# Side-chain substitutions in an antibody Fv against a PqqD family chaperone

This site posed the problem of covering a nonpolar patch bordered by many acidic side chains. The target was a PqqD family peptide modification chaperone from Bacillales, possibly a single domain of it. The structures and binding outcomes described here were all computed, not measured.

Target sequence: MMPQYIQKNNCEAVELDGEWIILNTEDFTVTKLNEMGGFCWLLLSQGQSICSMMEAIHDKYELDGDNAEQEMEDFMADMMKYGLIQDAV

Starting Fv: VH: EVQLVESGGGLVKPGGSLRLSCAASGFTIRYYNMSWVRQTPEKRLEWVATISSDSGDTYFPDSVQGRFTISRDNAKNSLYLQMNSLRAEDTAVYYCARSRPFFNYPLFSSWGQGTTVTVSS VL: DIVMTQTPLSLSVTPGQPASISCKSSQSLLYGNRDRYVNWYLQKPGQSPQLLIYLLRDRYSGVPDRFSGSGSGTDFTLKISRVEAEDVGVYYCLQTAQYPFTFGGGTKVEIK

This is the structural model for those sequences.
């Protein structure tokens, strides 16, 4: 099974004009996402793998090319590091 | 692979105009915040312009506000910097820079090779 | 505008020894946790700048773990735990906490 990830319940998120601002309520750090990052954040309300995220992004935004999977991996790694998502159980 | 290739630099007189181009490959430009950063002969780096991926809003420092315009052509996968009313202080190597997708902050994670602009009498 | 002042202007390091580069902002970035919006870049001889550290302390993909960033408020530091020959070049800090975004003046690192 591919690893799955899901939002943690430790954050407050606000969307304004396509920009997403996510507050980690444990350490009070702020993460800013653009429209595409916000789309990813909403998907992560349910368990998602790198594969399922890539499929959804490709279908909606035509984000492809040689580096697209690496960009998603880096995004998910950063979101884990920032304490905003966790392994889904 | 991600590549950014700048062109359009050259020698121009004060008060003149130039249009710089940046051809992108390996990614789709419309989904990224794109910027121009210049390096002066003294090797100082200066942010020049940013165009946001979402709104297409543009941002400039006061030193170039009203003189420079940033734009993109998604069909050509290209970024442009229109420079008007050029001054000697605008002499620099101009780099095209890309931020990462998803996050909404300037990062300049990928840079082109630069194109040289010389403003001289 | 926020002025980012780097010290030292140049640094000559024996291979394998540590290096530390300071970047100070002309005003505090502490309010609103804006001091996280500090990046570090390396420009190797004859090359374009390349990203090393973003969001104060996060290493960009492919950057060796001998590079680390830290700081708060007005004081920011890039450390190289063991300098290697490939680390030669000019290092720049950048603040993106507020417009206009401003770079430090650069620190040249050489091997002696």
């Amino acid at each position: 099974m591919m690893p799955q990830y899901i939002q943690k319940n430790n954050c407050e998120a606000v969307e304004l004009d396509g920009e997403w601002i996510i507050l980690n309520t444990e350490d009070f750090t702020v993460t800013k996402l653009n429209e595409m990052g916000g789309f990813c954040w909403l998907l992560l309300s349910q368990g998602q793998s790198i594969c399922s995220m890539m499929e959804a992004i490709h279908d909606k935004y035509e984000l492809d090319g040689d580096n697209a999977e690496q960009e998603m991996e880096d995004f998910m790694a950063d979101m884990m590091k920032y304490g905003l998502i966790q392994d889904a159980v | 692979e991600v590549q950014l290739v700048e062109s359009g630099g050259g020698l121009v007189k004060p008060g003149g105009s130039l249009r710089l181009s940046c051809a992108a490959s390996g990614f789709t430009i419309r989904y990224y915040n794109m910027s121009w950063v210049r390096q002066t002969p003294e090797k100082r780096l200066e942010w020049v312009a940013t165009i946001s991926s979402d709104s297409g809003d543009t941002y400039f420092p006061d030193s170039v506000q009203g003189r420079f315009t940033i734009s993109r052509d998604n069909a050509k996968n290209s970024l442009y910097l229109q420079m008007n009313s050029l001054r000697a202080e605008d002499t620099a190597v101009y780099y095209c820079a890309r931020s990462r997708p998803f996050f909404n902050y300037p990062l300049f994670s990928s840079w082109g090779q630069g194109t040289t602009v010389t403003v001289s009498s | 505008d926020i002025v980012m002042t780097q010290t030292p202007l140049s640094l000559s390091v024996t291979p394998g020894q540590p290096a530390s580069i300071s970047c100070k902002s002309s005003q505090s970035l502490l309010y609103g946790n804006r001091d996280r919006y500090v990046n570090w870049y390396l420009q190797k001889p004859g090359q374009s700048p390349q990203l090393l550290i973003y969001l104060l302390r996060d290493r960009y993909s492919g950057v060796p773990d001998r590079f680390s960033g830290s700081g708060s408020g007005t004081d920011f530091t890039l450390k190289i735990s063991r300098v290697e020959a490939e680390d030669v070049g000019v290092y720049y800090c950048l603040q993106t906490a507020q417009y206009p975004f401003t770079f430090g003046g650069g620190t040249k690192v050489e091997i002696k």

Heavy- and light-chain residues carry the prefixes H: and L:, and target residues carry none. Numbering is sequential along each chain.

In the starting model, CDR-H3 placed H:F102 against M36, G37, C40, M72 and F75, and H:F103 against T31, L33, F75, M79 and Y82. H:R98 and H:R100 formed salt bridges with E71 and D78. Each variant was built on the best design so far and compared with it.

## Variant 1

H:L107→D, L:D35→N and L:L56→A together gave higher predicted affinity. These positions, in CDR-H3, CDR-L1 and CDR-L2 respectively, made no steady target contact before or after. H:Y32 gained a hydrogen bond to E71, suggesting an indirect effect that could not be assigned to any one substitution. All three were carried forward.

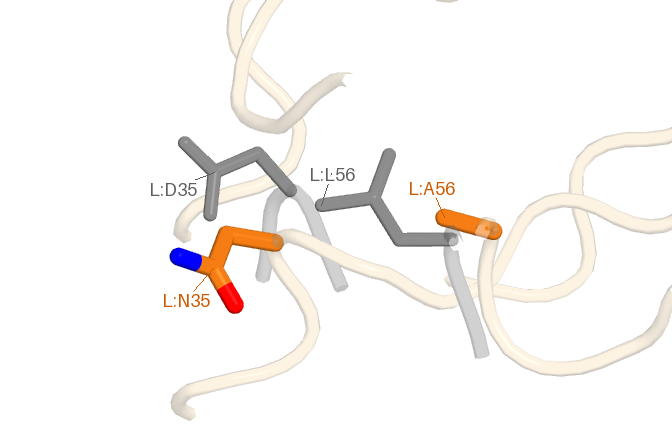
L:D35→N and L:L56→A, with old side chains gray and new ones orange; target residues, blue in the close-ups, are too distant to appear here. Each close-up shows one of several predicted models, with close polar atoms joined by dashes; the text counts only contacts that most of the models share.

## Variant 2

H:Y32→T, H:D54→T and L:D58→E left predicted affinity about the same. In CDR-H1, H:T32 lost the tyrosine's contacts with L63 and E71. In CDR-H2, H:T54 removed a negative charge beside E35 while keeping the hydrogen bond to its backbone. In CDR-L2, L:E58 retained the K81 salt bridge but lost the Y82 hydrogen bond. Gains and losses may have cancelled, and none was kept.

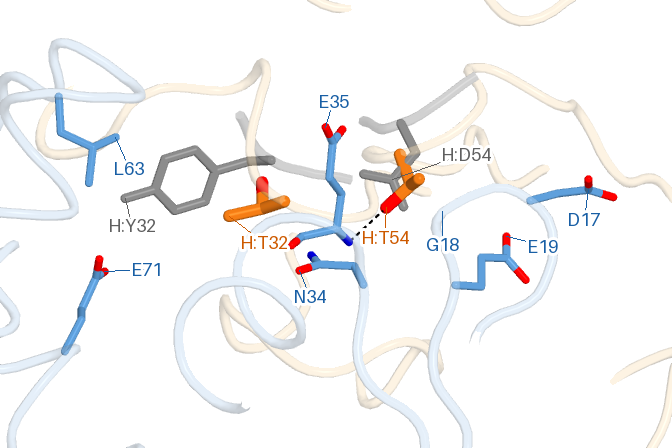
H:D54→T and H:Y32→T, shown with G18, E19, N34, E35, L63 and E71.

## Variant 3

L:G32→S made no appreciable difference to predicted binding. The CDR-L1 glycine had no steady contact, and serine only grazed F28, T29 and V30. It was not adopted at this stage.

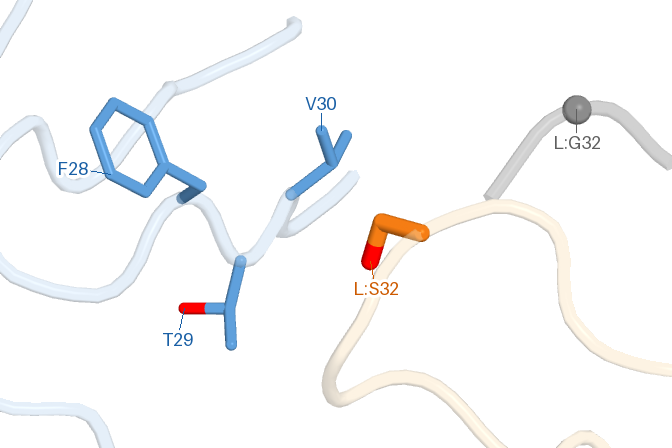
L:G32→S near F28, T29 and V30, with the old binder superimposed on the new pose.

## Variant 4

With H:Y31→F, H:Y32→M and L:N33→E, predicted affinity was essentially unchanged. H:F31 still lay against M36 and Y61 but lacked the hydroxyl that had bonded to the Y61 backbone. H:M32 traded L63 and E71 for M36, and L:E33 in CDR-L1 reached V30. New packing may have offset the lost hydrogen bonds. The set was not retained.

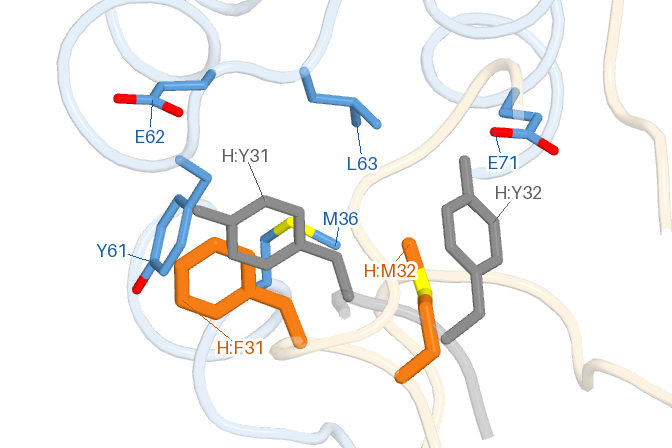
H:Y31→F and H:Y32→M, shown with M36, Y61, E62, L63 and E71.

## Variant 5

H:Y31→W, H:P101→H and L:S61→N were predicted to diminish binding. H:W31 added packing against L63, H:H101 in CDR-H3 reached M36 as well as E71, and L:N61 in CDR-L2 hydrogen-bonded to D74. Although H:Y32 lost L63, the mostly enlarged contacts did not explain the decline. The variant was dropped.

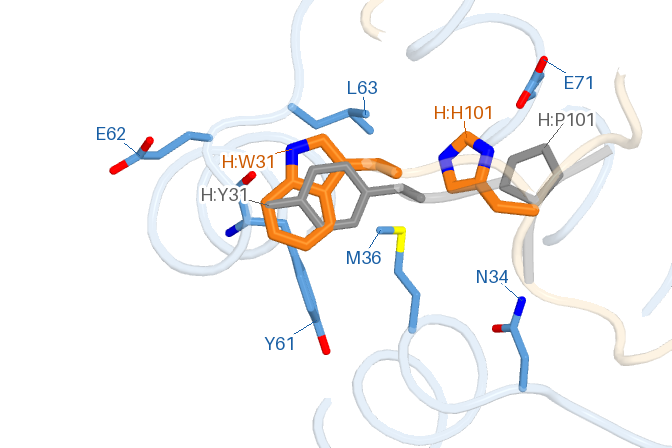
H:Y31→W and H:P101→H, shown with N34, M36, Y61, L63 and E71.

## Variant 6

Predicted affinity was lower after H:Y105→R. This CDR-H3 tyrosine had only brushed Y82, and arginine found no steady partner despite the target's many acids. The contacts offered little explanation, though the ring may have supported the loop's shape. Tyrosine stayed.

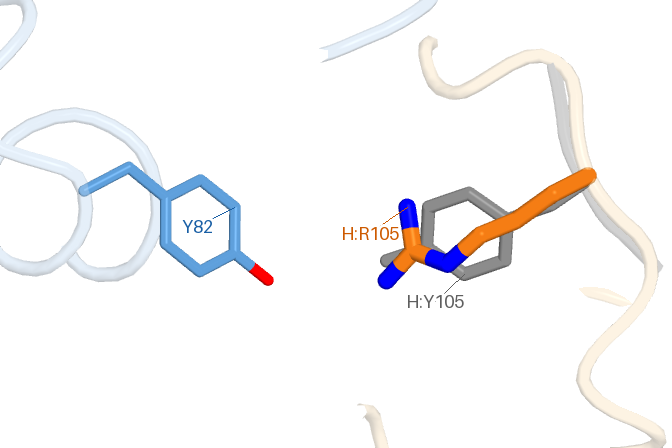
H:Y105→R, shown with Y82.

## Variant 7

Combining H:T28→W, H:R98→Y, L:D58→K and L:S61→L brought a large predicted loss, and the complex could not be modelled with confidence. Previously, H:T28 in CDR-H1 had hydrogen-bonded to D64, H:R98 had paired with E71, L:D58 had paired with K81, and L:S61 had made only marginal contact. Removing both salt bridges and putting a lysine near K81 was a plausible but unisolated cause. All four were discarded.

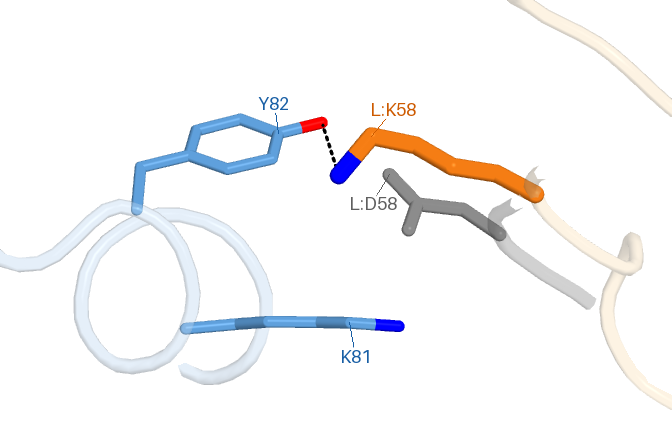
L:D58→K, shown with K81 and Y82.

## Variant 8

H:P101→L alone was predicted to boost binding. Proline had rested only against E71. Leucine also packed against M36 and made a backbone hydrogen bond to E71, consistent with its having the amide hydrogen that proline lacks. Nearby, H:Y31 moved its hydrogen bond from the Y61 backbone to that of E62, and H:Y32 lost its steady contacts.

Histidine had also reached M36 in variant 5, but without that backbone bond and alongside other substitutions. The bond and a compact nonpolar side chain may therefore both have helped. H:L101 was carried forward.

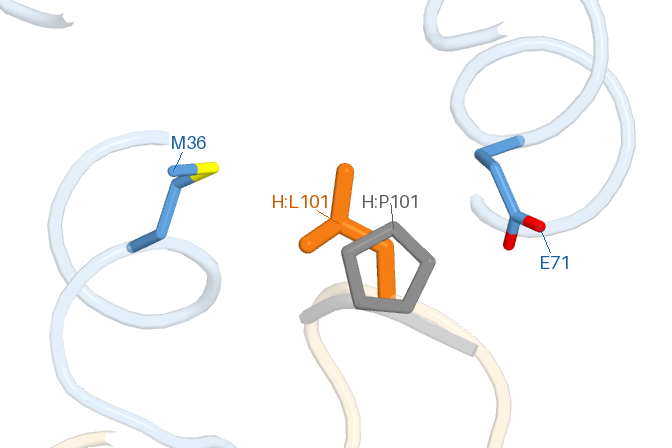
H:P101→L, shown with M36 and E71.

## Variant 9

H:D54→Y, H:D57→S, H:P106→D and L:G32→S produced a predicted gain. H:Y54 gave up the hydrogen bond to the E35 backbone but removed a carboxylate from that acid's vicinity and extended its packing from N34 and E35 to M36. The other three positions, in CDR-H2, CDR-H3 and CDR-L1, had no steady contact in either form. H:Y105 now packed against K32 and hydrogen-bonded to its backbone.

Charge removal at H:54 had brought no net gain in variant 2, so the ring or a rearranged CDR-H3 may have mattered, although neither was isolated. All four substitutions entered the best design so far.

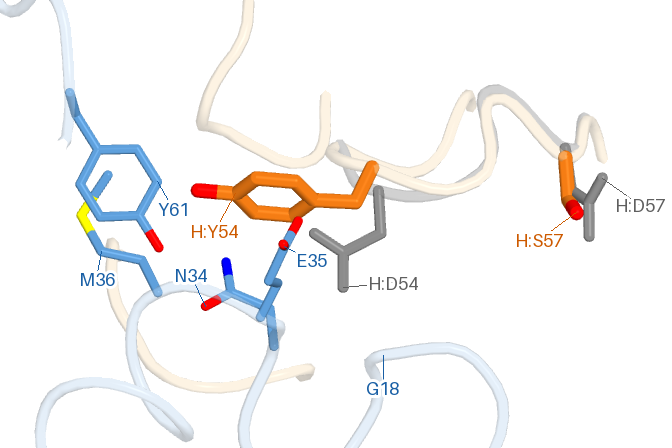
H:D54→Y and H:D57→S, shown with G18, N34, E35, M36 and Y61.

## Variant 10

H:F102→L was about neutral for predicted affinity. Leucine lost the contact with E71 but kept the backbone hydrogen bond to N34 and the packing against M36, G37, C40, M72 and F75. This pocket apparently accepted nonpolar bulk without requiring a ring. Phenylalanine was retained.

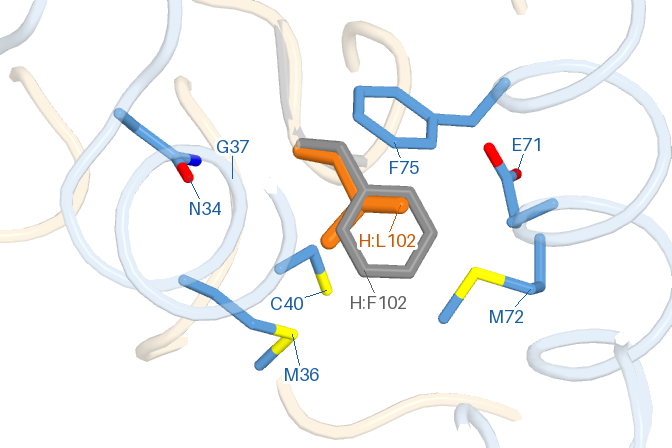
H:F102→L, shown with N34, M36, G37, C40, E71, M72 and F75.

## Variant 11

Predicted affinity fell sharply with H:Y31→F, H:F103→L and L:D58→N. H:L103 touched only F75, whereas phenylalanine had also reached T31, L33, D78, M79 and Y82. H:F31 lost its E62 contacts, and L:N58 replaced the K81 salt bridge with a hydrogen bond and lost Y82. H:Y105 also left K32. Since H:F31 had been tolerated in variant 4, poor filling at H:103 was a likely contributor, though the lost charge pair could have added to it. None was kept.

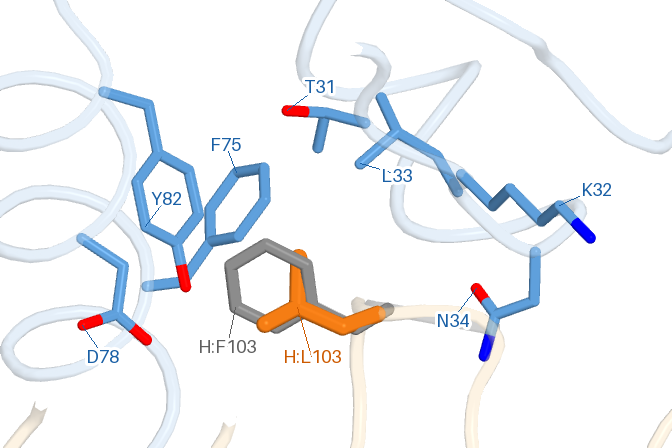
H:F103→L, shown with T31, L33, F75, D78 and Y82.

## Variant 12

H:L101→I, H:F102→E, H:F103→K and L:D58→L gave far lower predicted affinity and no reliable binding geometry. H:L101 had contacted M36 and E71, both phenylalanines had covered the nonpolar patch, and L:D58 had paired with K81. Burying two charges in that patch would probably be costly, but individual effects could not be separated. The variant was set aside.

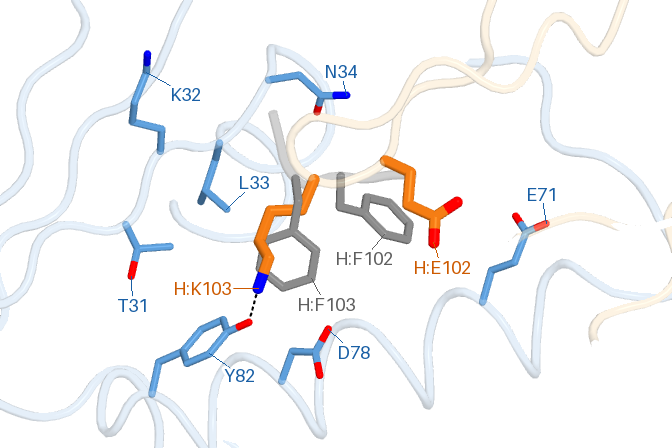
H:F102→E and H:F103→K, shown with T31, L33, N34, E71, D78 and Y82.

## Variant 13

H:Y32→M, H:N104→T and L:S61→A were predicted to diminish binding greatly. In CDR-H3, H:T104 kept the backbone bond to K32 and the packing along K32, L33 and N34, but lost asparagine's hydrogen bond to E19. The other two positions had contacted the target marginally at most. The bonds from H:S53 to N34 and from H:Y105 to K32 also disappeared. A disrupted polar network around H:104 was thus a reasonable, though unconfirmed, explanation. The set was not adopted.

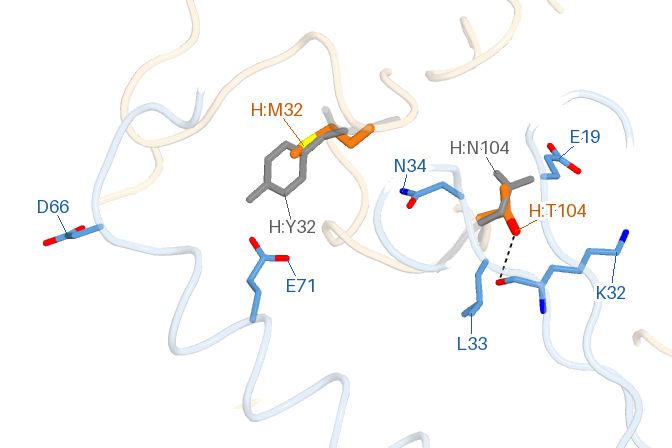
H:N104→T and H:Y32→M, shown with E19, K32, L33, N34 and E71.

## Variant 14

A large predicted loss followed H:F103→H. Histidine hydrogen-bonded to D78 and still packed against it and F75, but lost T31, L33, M79 and Y82, while H:Y105 lost K32. Like leucine in variant 11, it covered much less of the pocket, suggesting a need for a large nonpolar ring. Phenylalanine stayed.

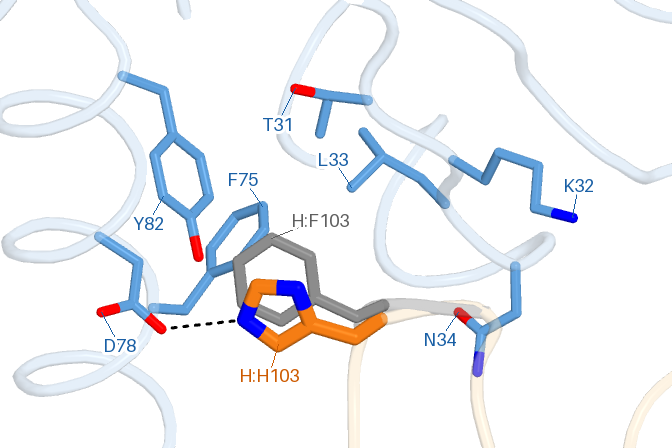
H:F103→H, shown with T31, L33, F75, D78 and Y82.

## Variant 15

H:S53→R lowered predicted affinity. In CDR-H2, arginine exchanged serine's hydrogen bond to N34 for a salt bridge with E35, and H:Y105 lost its contacts with K32. The new charge pair apparently did not compensate for these losses, and serine was retained.

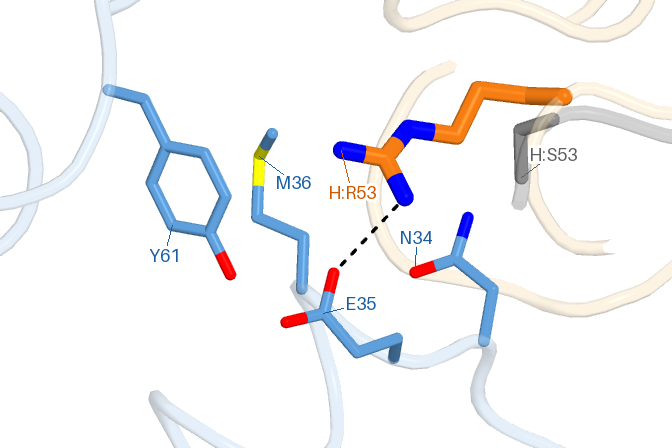
H:S53→R, shown with N34, E35, M36 and Y61.

## The resulting design

The best design overall was variant 9, which included the substitutions from variants 1 and 8. Its predicted affinity was far higher than that of the starting Fv, and its interface was modelled with confidence.

Final Fv: VH: EVQLVESGGGLVKPGGSLRLSCAASGFTIRYYNMSWVRQTPEKRLEWVATISSYSGSTYFPDSVQGRFTISRDNAKNSLYLQMNSLRAEDTAVYYCARSRLFFNYDDFSSWGQGTTVTVSS VL: DIVMTQTPLSLSVTPGQPASISCKSSQSLLYSNRNRYVNWYLQKPGQSPQLLIYLARDRYSGVPDRFSGSGSGTDFTLKISRVEAEDVGVYYCLQTAQYPFTFGGGTKVEIK

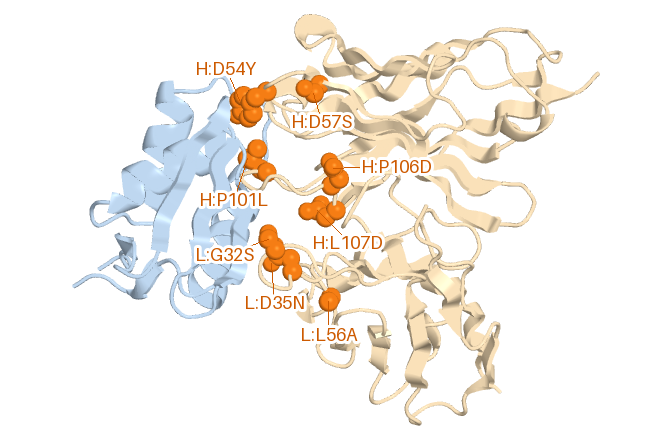
The final complex, with the target pale blue, the binder pale orange and side chains that differ from the start as orange spheres.

## What the predictions favored at this site

The predictions favored a nonpolar CDR-H3 core: phenylalanine at H:103 among L33, F75, M79 and Y82, phenylalanine or leucine at H:102, and leucine at H:101, packing against M36 and bonding through its backbone to E71. Tyrosine was preferred over arginine at H:105, and serine over arginine at H:53.

The best model also had H:N104 bonded to E19, aromatic side chains at H:31 and H:54 against M36, and salt bridges joining H:R98 to E71, H:R100 to D78 and L:D58 to K81. Support for these was less direct, because they were changed only in combinations or, for H:R100, not at all.

The predictions argued against smaller or polar side chains at H:103, charges in the nonpolar patch, and combinations that removed existing salt bridges. A new hydrogen bond or charge pair was not enough where it displaced packing or established polar contacts.